The surface that the binder covers on this ParB/sulfiredoxin domain-containing protein from Aeromonas spans helices, strands and nearby loops. It mixes nonpolar side chains, including a methionine and a tryptophan, with acidic and basic ones.

Target sequence: MPTIEFIKPISPETMIPALAIGIKEGEVETEMVTLQLSKIDQAWRKDRFSYSGLGGMDRKESKIRGVKNWISTYSKVHAPIIYITNNDPKNLFFVDGRHTTAFLTESGYKEAKFIIPSIQLNIILNSFA

Starting binder sequence: KLSKKAQKLIKKLTKLMKKISKLVKSKSKKDRRKAKRLAKKFERLAKKFERLVDATGFNQTLEDYADVFEQFFLRIIIPNGVLQ

Here is the predicted structure of the unmutated complex.
């Protein structure tokens, strides 16, 4: 499997909804961390409406093909952006990178880099690293 | 590199997200009506942006913003009853 460079999206601190993570409006400080794709997939698949893996209602095959072609061409991709709510890792949500994550998981990658809120670092690492 | 049209839409949609976020928790009828007007504008511009993204070759930054705007609609606008 080819090595993939995970790059920071433009301005991820403006993309995470502060209200959804219990912060008053504003920019959310973020970090890039390595997480296990199987653990992410296990939690994420329970939300069928957002799940972009096999059987998920958000799955768009054209986006899977687009990510595949992009990674095949450039060996790099924007890191997915996730957060949790209610301090409960079972409430995992994506801001961005659902089809990237689905593609990597289905291609047999074990881990990927993710952008997360800095205030959720410990709970996310404990649950998904 | 993003086109000027894409940059303008991103700026408008991002500003709308900020304004709507300030209003969605308010119980004031005035604020709720304003949030509804802004959310309808957000929905219209987000659809316009999605058509622009679909017409453009694959671009990671455009896909990022398309996902951000879609998730804001689904996770902030809809659950707070803004359009009802």
């Amino acid at each position: 499997m080819p090595t993939i460079e995970f790059i920071k999206p433009i301005s991820p601190e403006t993309m995470i909804p502060a209200l959804a993570i219990g912060i008053k409006e504003g920019e959310v400080e973020t970090e890039m961390v390595t997480l296990q794709l199987s653990k992410i997939d296990q939690a994420w698949r329970k939300d069928r409406f957002s799940y972009s893996g096999l059987g998920g209602m958000d799955r768009k095959e054209s986006k899977i093909r687009g990510v595949k072609n992009w990674i095949s061409t450039y060996s790099k991709v924007h890191a997915p952006i996730i957060y949790i709510t209610n301090n409960d890792p079972k409430n995992l949500f994506f801001v961005d990178g659902r089809h990237t994550t689905a593609f990597l998981t289905e291609s047999g990658y074990k881990e990927a880099k993710f952008i997360i809120p800095s205030i959720q670092l410990n709970i996310i690492l404990n649950s998904f690293a | 590199k993003l086109s000027k049209k894409a940059q303008k839409l991103i700026k408008k949609l991002t500003k709308l997200m900020k304004k709507i976020s300030k209003l969605v928790k308010s119980k004031s009828k005035k604020d709720r009506r304003k949030a509804k007007r802004l959310a309808k504008k957000f929905e219209r511009l987000a659809k316009k942006f999605e058509r622009l993204v679909d017409a453009t070759g694959f671009n990671q930054t455009l896909e990022d913003y398309a996902d951000v705007f879609e998730q804001f609609f689904l996770r902030i606008i809809i659950p707070n009853g803004v359009l009802q």

The binder is an 84-residue miniprotein that meets the target mainly through its third helix. All structures and binding effects described here are computed, not measured. Each step is compared with the baseline, the best design up to that point, and its edits are kept only if they improve on it.

## Step 1: Along helix 3

Y65R+V68L+I76Y is disfavored by the calculation. In the baseline, binder Y65 and V68 rest against target M15, V68 also meets target V95, and binder I76 covers target P17. The variant cannot be placed reliably, but added charge and bulk may suit these nonpolar partners poorly.

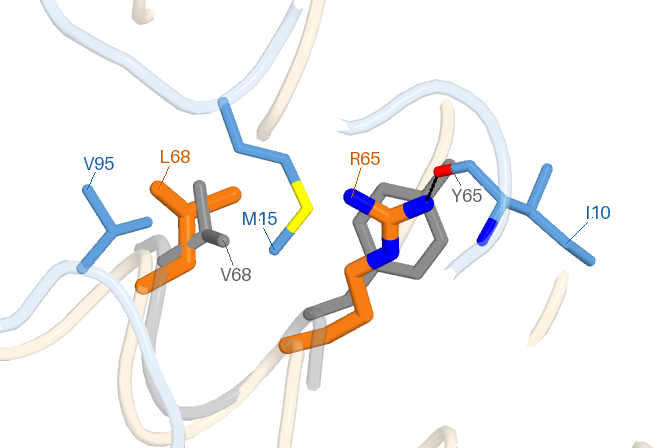
V68L and Y65R near target I10, M15 and V95, with old side chains gray, new ones orange and target residues blue. Here and below, any dashes link polar atoms that lie close in one sampled model; a bond that most other predictions lack is treated as absent in the text.

## Step 2: A loop and helix 3

F58P+Q71D+I76T is predicted to bind more weakly. The binder's loop residue F58 lies against target G66 and W70, while its Q71 grazes target F94, V95 and R98. The new geometry is uncertain; the loss of nonpolar surface at binder positions 58 and 76 is one possible cause.

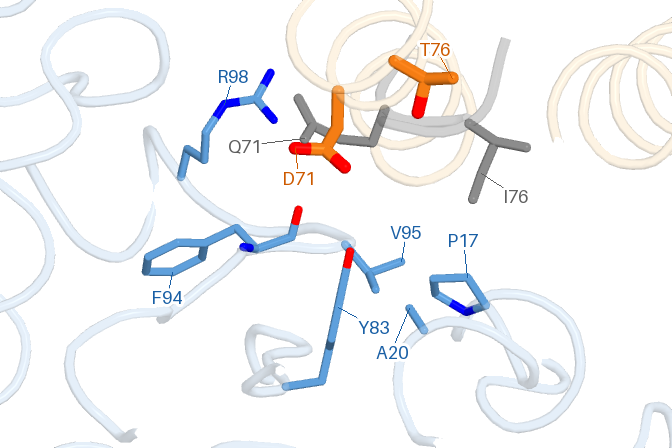
Q71D and I76T among target P17, A20, Y83, F94, V95 and R98.

## Step 3: Helices 1 and 3

The predicted effect of K22N+D67Y+V68I is negative. Binder D67 forms salt bridges with target K63 and R98, which a neutral tyrosine cannot reproduce. With no dependable model of the complex, that loss cannot be separated from the edits at binder V68 and the peripheral K22.

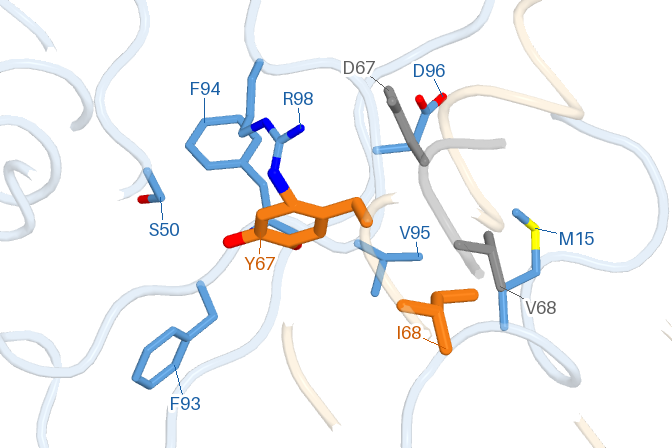
D67Y and V68I beside target M15, V95, D96 and R98.

## Step 4: Position 60

Q60V comes out behind in the prediction. Early in the binder's helix 3, Q60 lies against target W70, V77 and H78 and hydrogen-bonds to the H78 backbone. Valine's side chain is shorter and cannot make that bond, which may matter in this baseline, although its placement is unresolved.

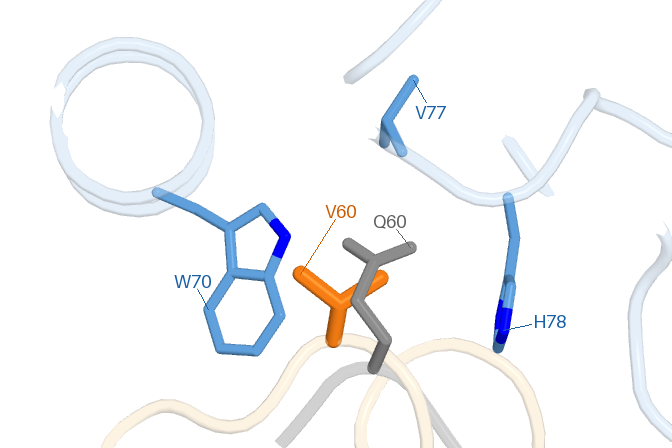
Q60V beside target W70, V77 and H78.

## Step 5: Position 75

R75W is expected to hurt. Binder R75 pairs its charge with target D47 and leans on target F93. Tryptophan's contacts are uncertain, but its rigid, neutral ring may be a poor substitute for a long, flexible cation.

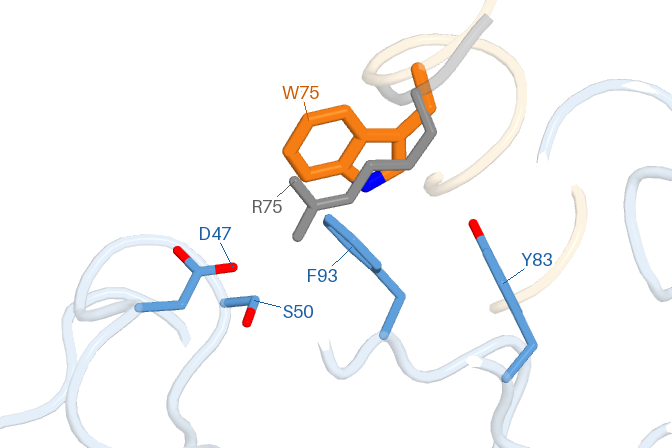
R75W near target D47, S50, Y83 and F93.

## Step 6: Position 18

The calculation disfavors K18R. In the binder's helix 1, K18 only brushes target E25, and arginine preserves its charge. The variant yields no trustworthy arrangement, and the contacts do not explain the result.

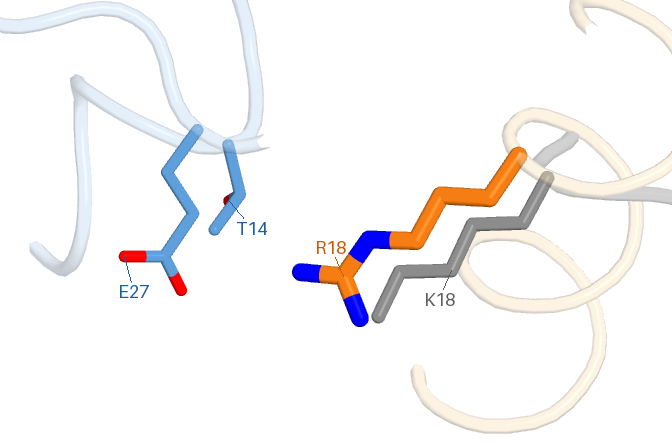
K18R with target T14 and E27.

## Step 7: Acidic side chains

D64F+D67Y+E70R is predicted to bind more weakly. Binder D64 hydrogen-bonds to target H78, while binder D67 and E70 pair with target R98. Each also sits near a target acid, but any relief of repulsion may be outweighed by lost polar bonds and a new positive charge near R98. No reliable structure confirms this.

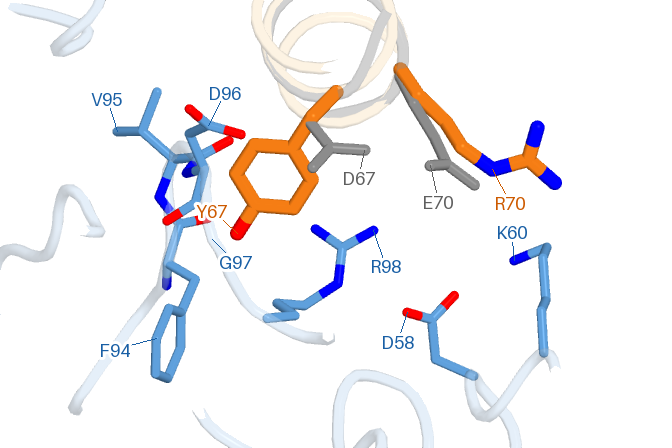
D67Y and E70R, laid onto the baseline's pose, near target D58, K60, D96 and R98.

## Step 8: Positions 58, 71 and 75

For F58A+Q71M+R75K, the predicted effect is negative. Alanine removes the binder ring that meets target W70, and lysine keeps a charge for target D47 but lacks arginine's flat end group. Either could contribute, as could the methionine, since the variant's position remains unsettled.

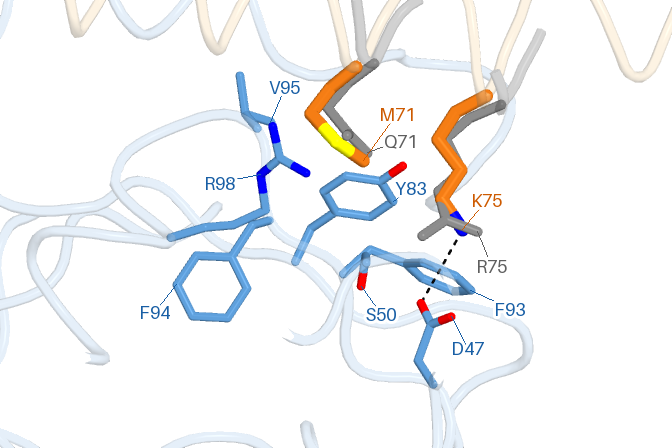
R75K and Q71M near target D47, Y83, F93, F94 and V95.

## Step 9: Positions 25, 63 and 65

K25Q+E63R+Y65G falls behind in the prediction. Binder K25 touches target L19, binder E63 skims target K63 and D96, and binder Y65 covers target M15. The new contacts are unknown, but glycine removes that cover and tends to destabilize helices, a plausible source of harm.

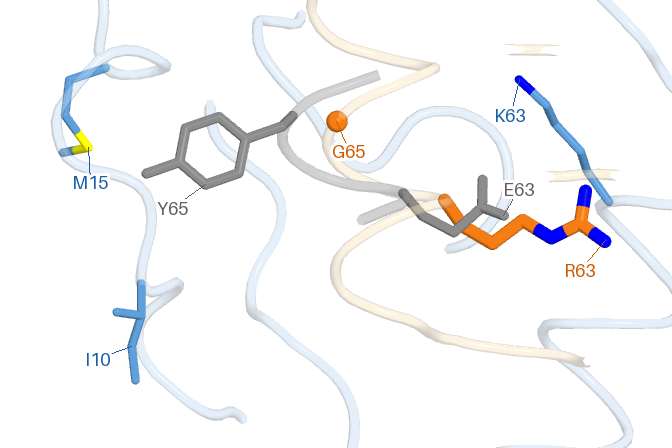
E63R and Y65G beside target I10, M15 and K63.

## Step 10: Positions 60, 68 and 75

Q60R+V68T+R75Q is expected to hurt. The edits replace the binder glutamine bonded to target H78, put a hydroxyl on the residue facing target M15 and V95, and remove the charge paired with target D47. Without a credible model of the complex, no single cause stands out.

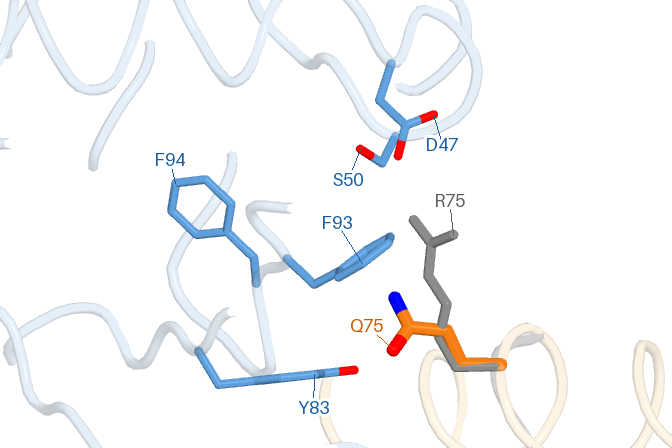
R75Q, laid onto the baseline's pose, near target D47, Y83 and F93.

## Step 11: The periphery

K1G+K18R+N59D is favored by the calculation and becomes the baseline. Binder loop positions 1 and 59 make no lasting target contact before or after, and R18 brushes target E25 just as lysine does. The contacts do not explain the gain. Since K18R alone is disfavored, the other edits or the combination presumably account for it.

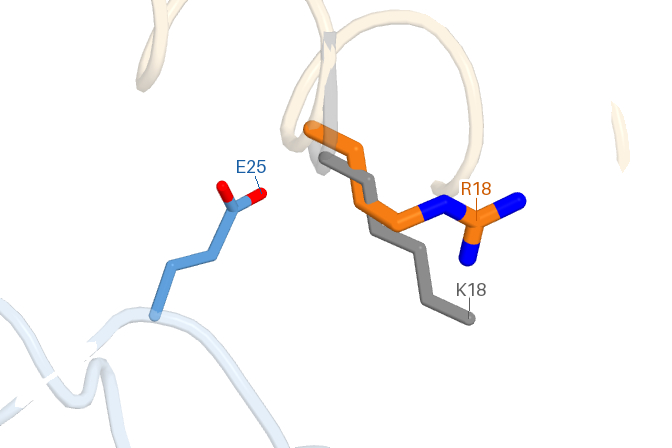
K18R beside target E25.

## Step 12: Position 64

D64T is predicted to bind far more tightly. In the binder's helix 3, aspartate hydrogen-bonds to target H78 but holds a negative charge close to target D96. Threonine keeps the H78 bond, adds one to D96, and gains contact with target P9 and M15.

The likely explanation is that a neutral hydroxyl turns repulsion into a hydrogen bond, while the methyl group suits the nonpolar neighbors. The gain comes even though binder R75 loses its salt bridge to target D47. D64T joins the baseline.

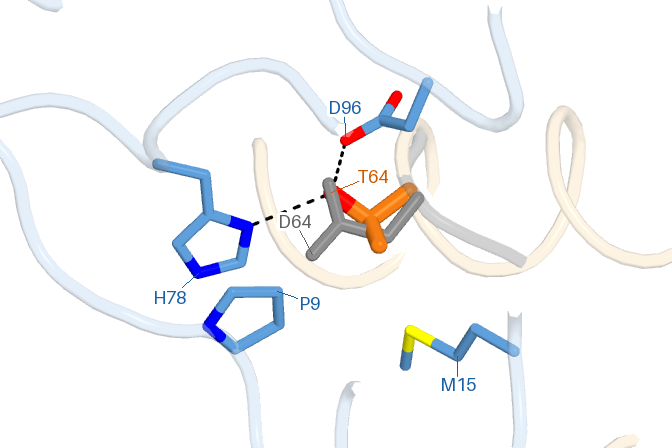
D64T among target P9, M15, H78 and D96.

## Step 13: Positions 13, 60 and 71

L13N+Q60V+Q71D comes out about even in the prediction and is not kept. Binder V60 still meets target W70 and H78 but loses target V77 and the backbone hydrogen bond. Binder D71 gives up target F94 and hydrogen-bonds to target Y83, binder K22 gains contact with target E25, and binder position 13 stays off the interface. The gains may offset the losses, or Q60 may matter less in this baseline than in step 4.

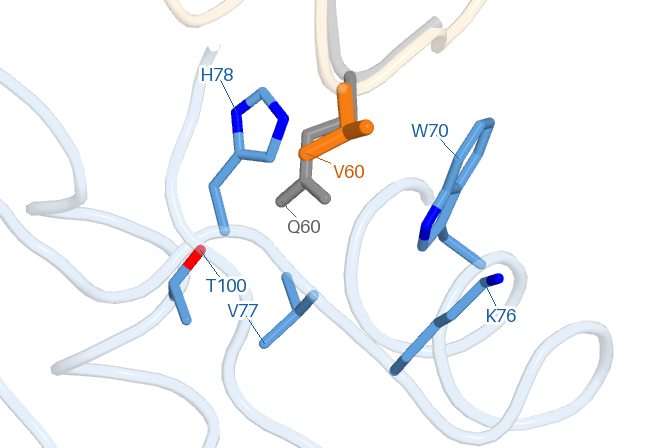
Q60V near target W70, K76, V77 and H78.

## Step 14: Across the helices

S21L+V53A+R75H is strongly disfavored by the calculation. Binder position 21 shifts from target E25 to L19, and binder position 53 remains out of steady contact. Binder H75 retains target F93 and hydrogen-bonds to target D47. Elsewhere, binder T64 loses target P9, while gains include a salt bridge from binder E50 to target K63. These mixed changes do not account for so large a decline.

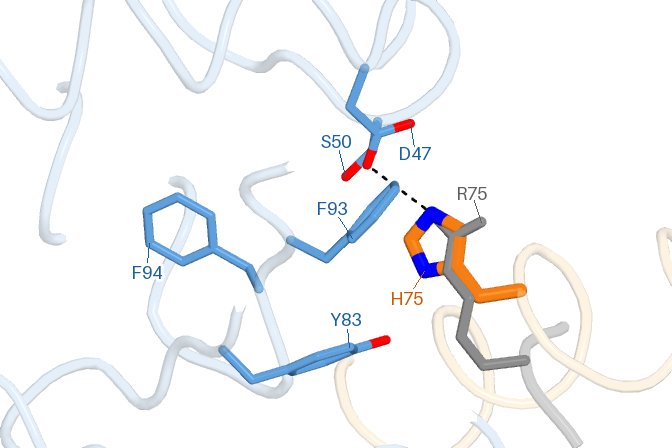
R75H among target D47, S50, Y83, F93 and F94.

## Step 15: Positions 24, 60 and 75

V24I+Q60V+R75H is predicted to bind far more weakly. Binder I24 makes fuller contact with target L19, binder V60 again loses the bond to the target H78 backbone, and binder H75 again bonds to target D47. Because Q60V is tolerated in step 13 and R75H is shared with step 14, suspicion falls on the histidine, though no variant isolates it.

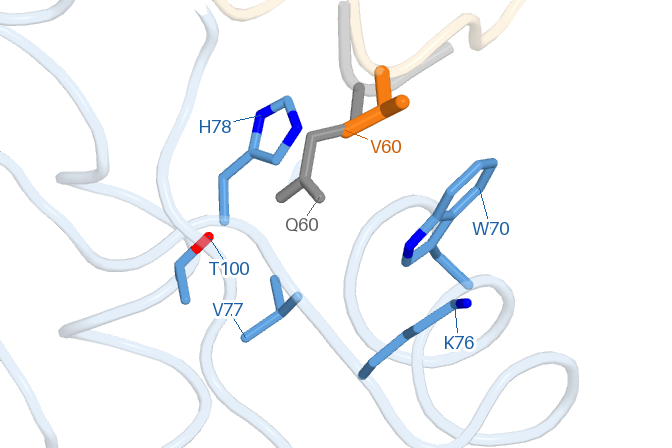
Q60V with target W70, V77, H78 and T100.

## Step 16: Nonpolar replacements

F58L+V68I+Q71F comes out far behind in the prediction. Binder L58 loses target V67 and W70 while picking up N69, and binder I68 slips off target M15, only grazing T14 and V95. Binder F71 spreads over target P17, A20, Y83 and V95, and binder R18 gains a salt bridge to target E13. These additions apparently fail to make up for the lost hold on W70 and M15.

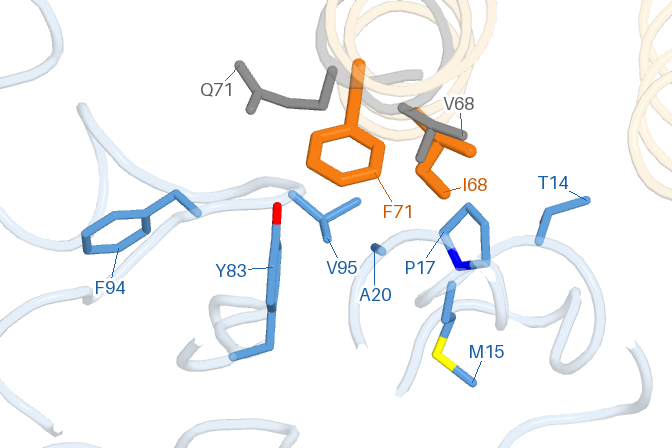
Q71F and V68I among target T14, M15, P17, A20, Y83 and V95.

## Step 17: Position 68

The predicted effect of V68G is strongly negative. Binder V68 sits against target M15, whereas glycine scarcely reaches target M15 or V95. The edit probably leaves a gap in the nonpolar interface and may also loosen helix 3.

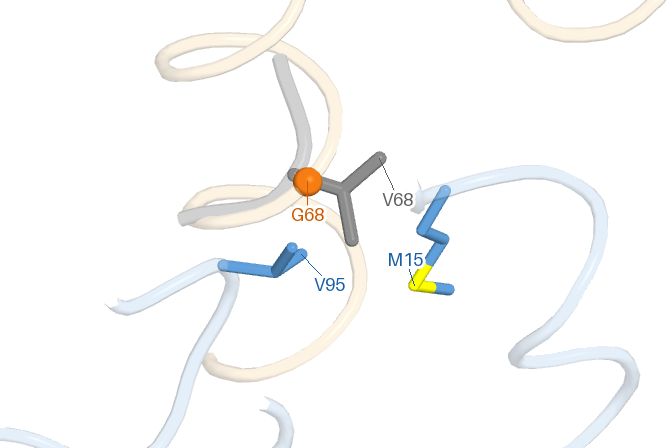
V68G beside target M15 and V95.

## The resulting design

The best design is the baseline from step 12, which carries K1G+K18R+N59D+D64T. It is predicted to bind far more tightly than the start, and its interface is modelled with confidence.

Final binder sequence: GLSKKAQKLIKKLTKLMRKISKLVKSKSKKDRRKAKRLAKKFERLAKKFERLVDATGFDQTLETYADVFEQFFLRIIIPNGVLQ

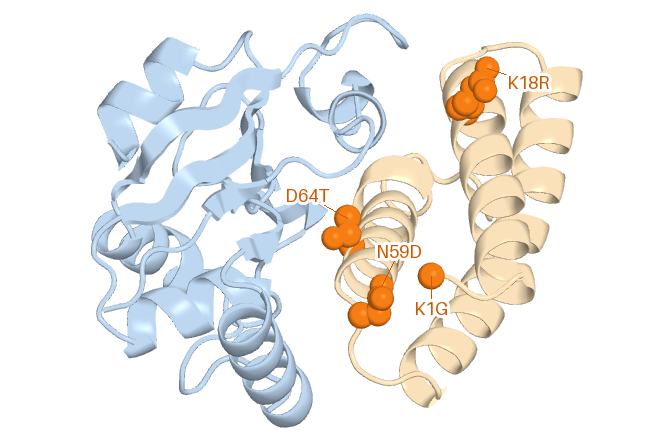
The final complex, with the target pale blue, the binder pale orange and side chains that differ from the start as orange spheres.

## What the target wants

The predictions favor a helix that presents a small, neutral hydrogen-bonding side chain to target H78 and D96. Threonine at binder position 64 is the clearest gain, and aspartate there is best avoided. They also favor nonpolar cover for target M15 from binder V68 and Y65. Every variant that alters V68 falls behind, although only glycine is tested alone.

Around this center, the favored binder keeps aromatic F58 against target W70, nonpolar I76 against target P17 and L19, and acidic D67 and E70 paired with target R98; the evidence for these comes from combined edits. Binder position 75 appears to prefer arginine beside target F93, since every variant replacing it is disfavored. Binder Q60 supplies a hydrogen bond to the target H78 backbone, though valine is tolerated in one combination.

The predictions argue against stripping these side chains, putting glycine in helix 3, or assuming that extra contacts elsewhere will repay losses at target M15 and W70.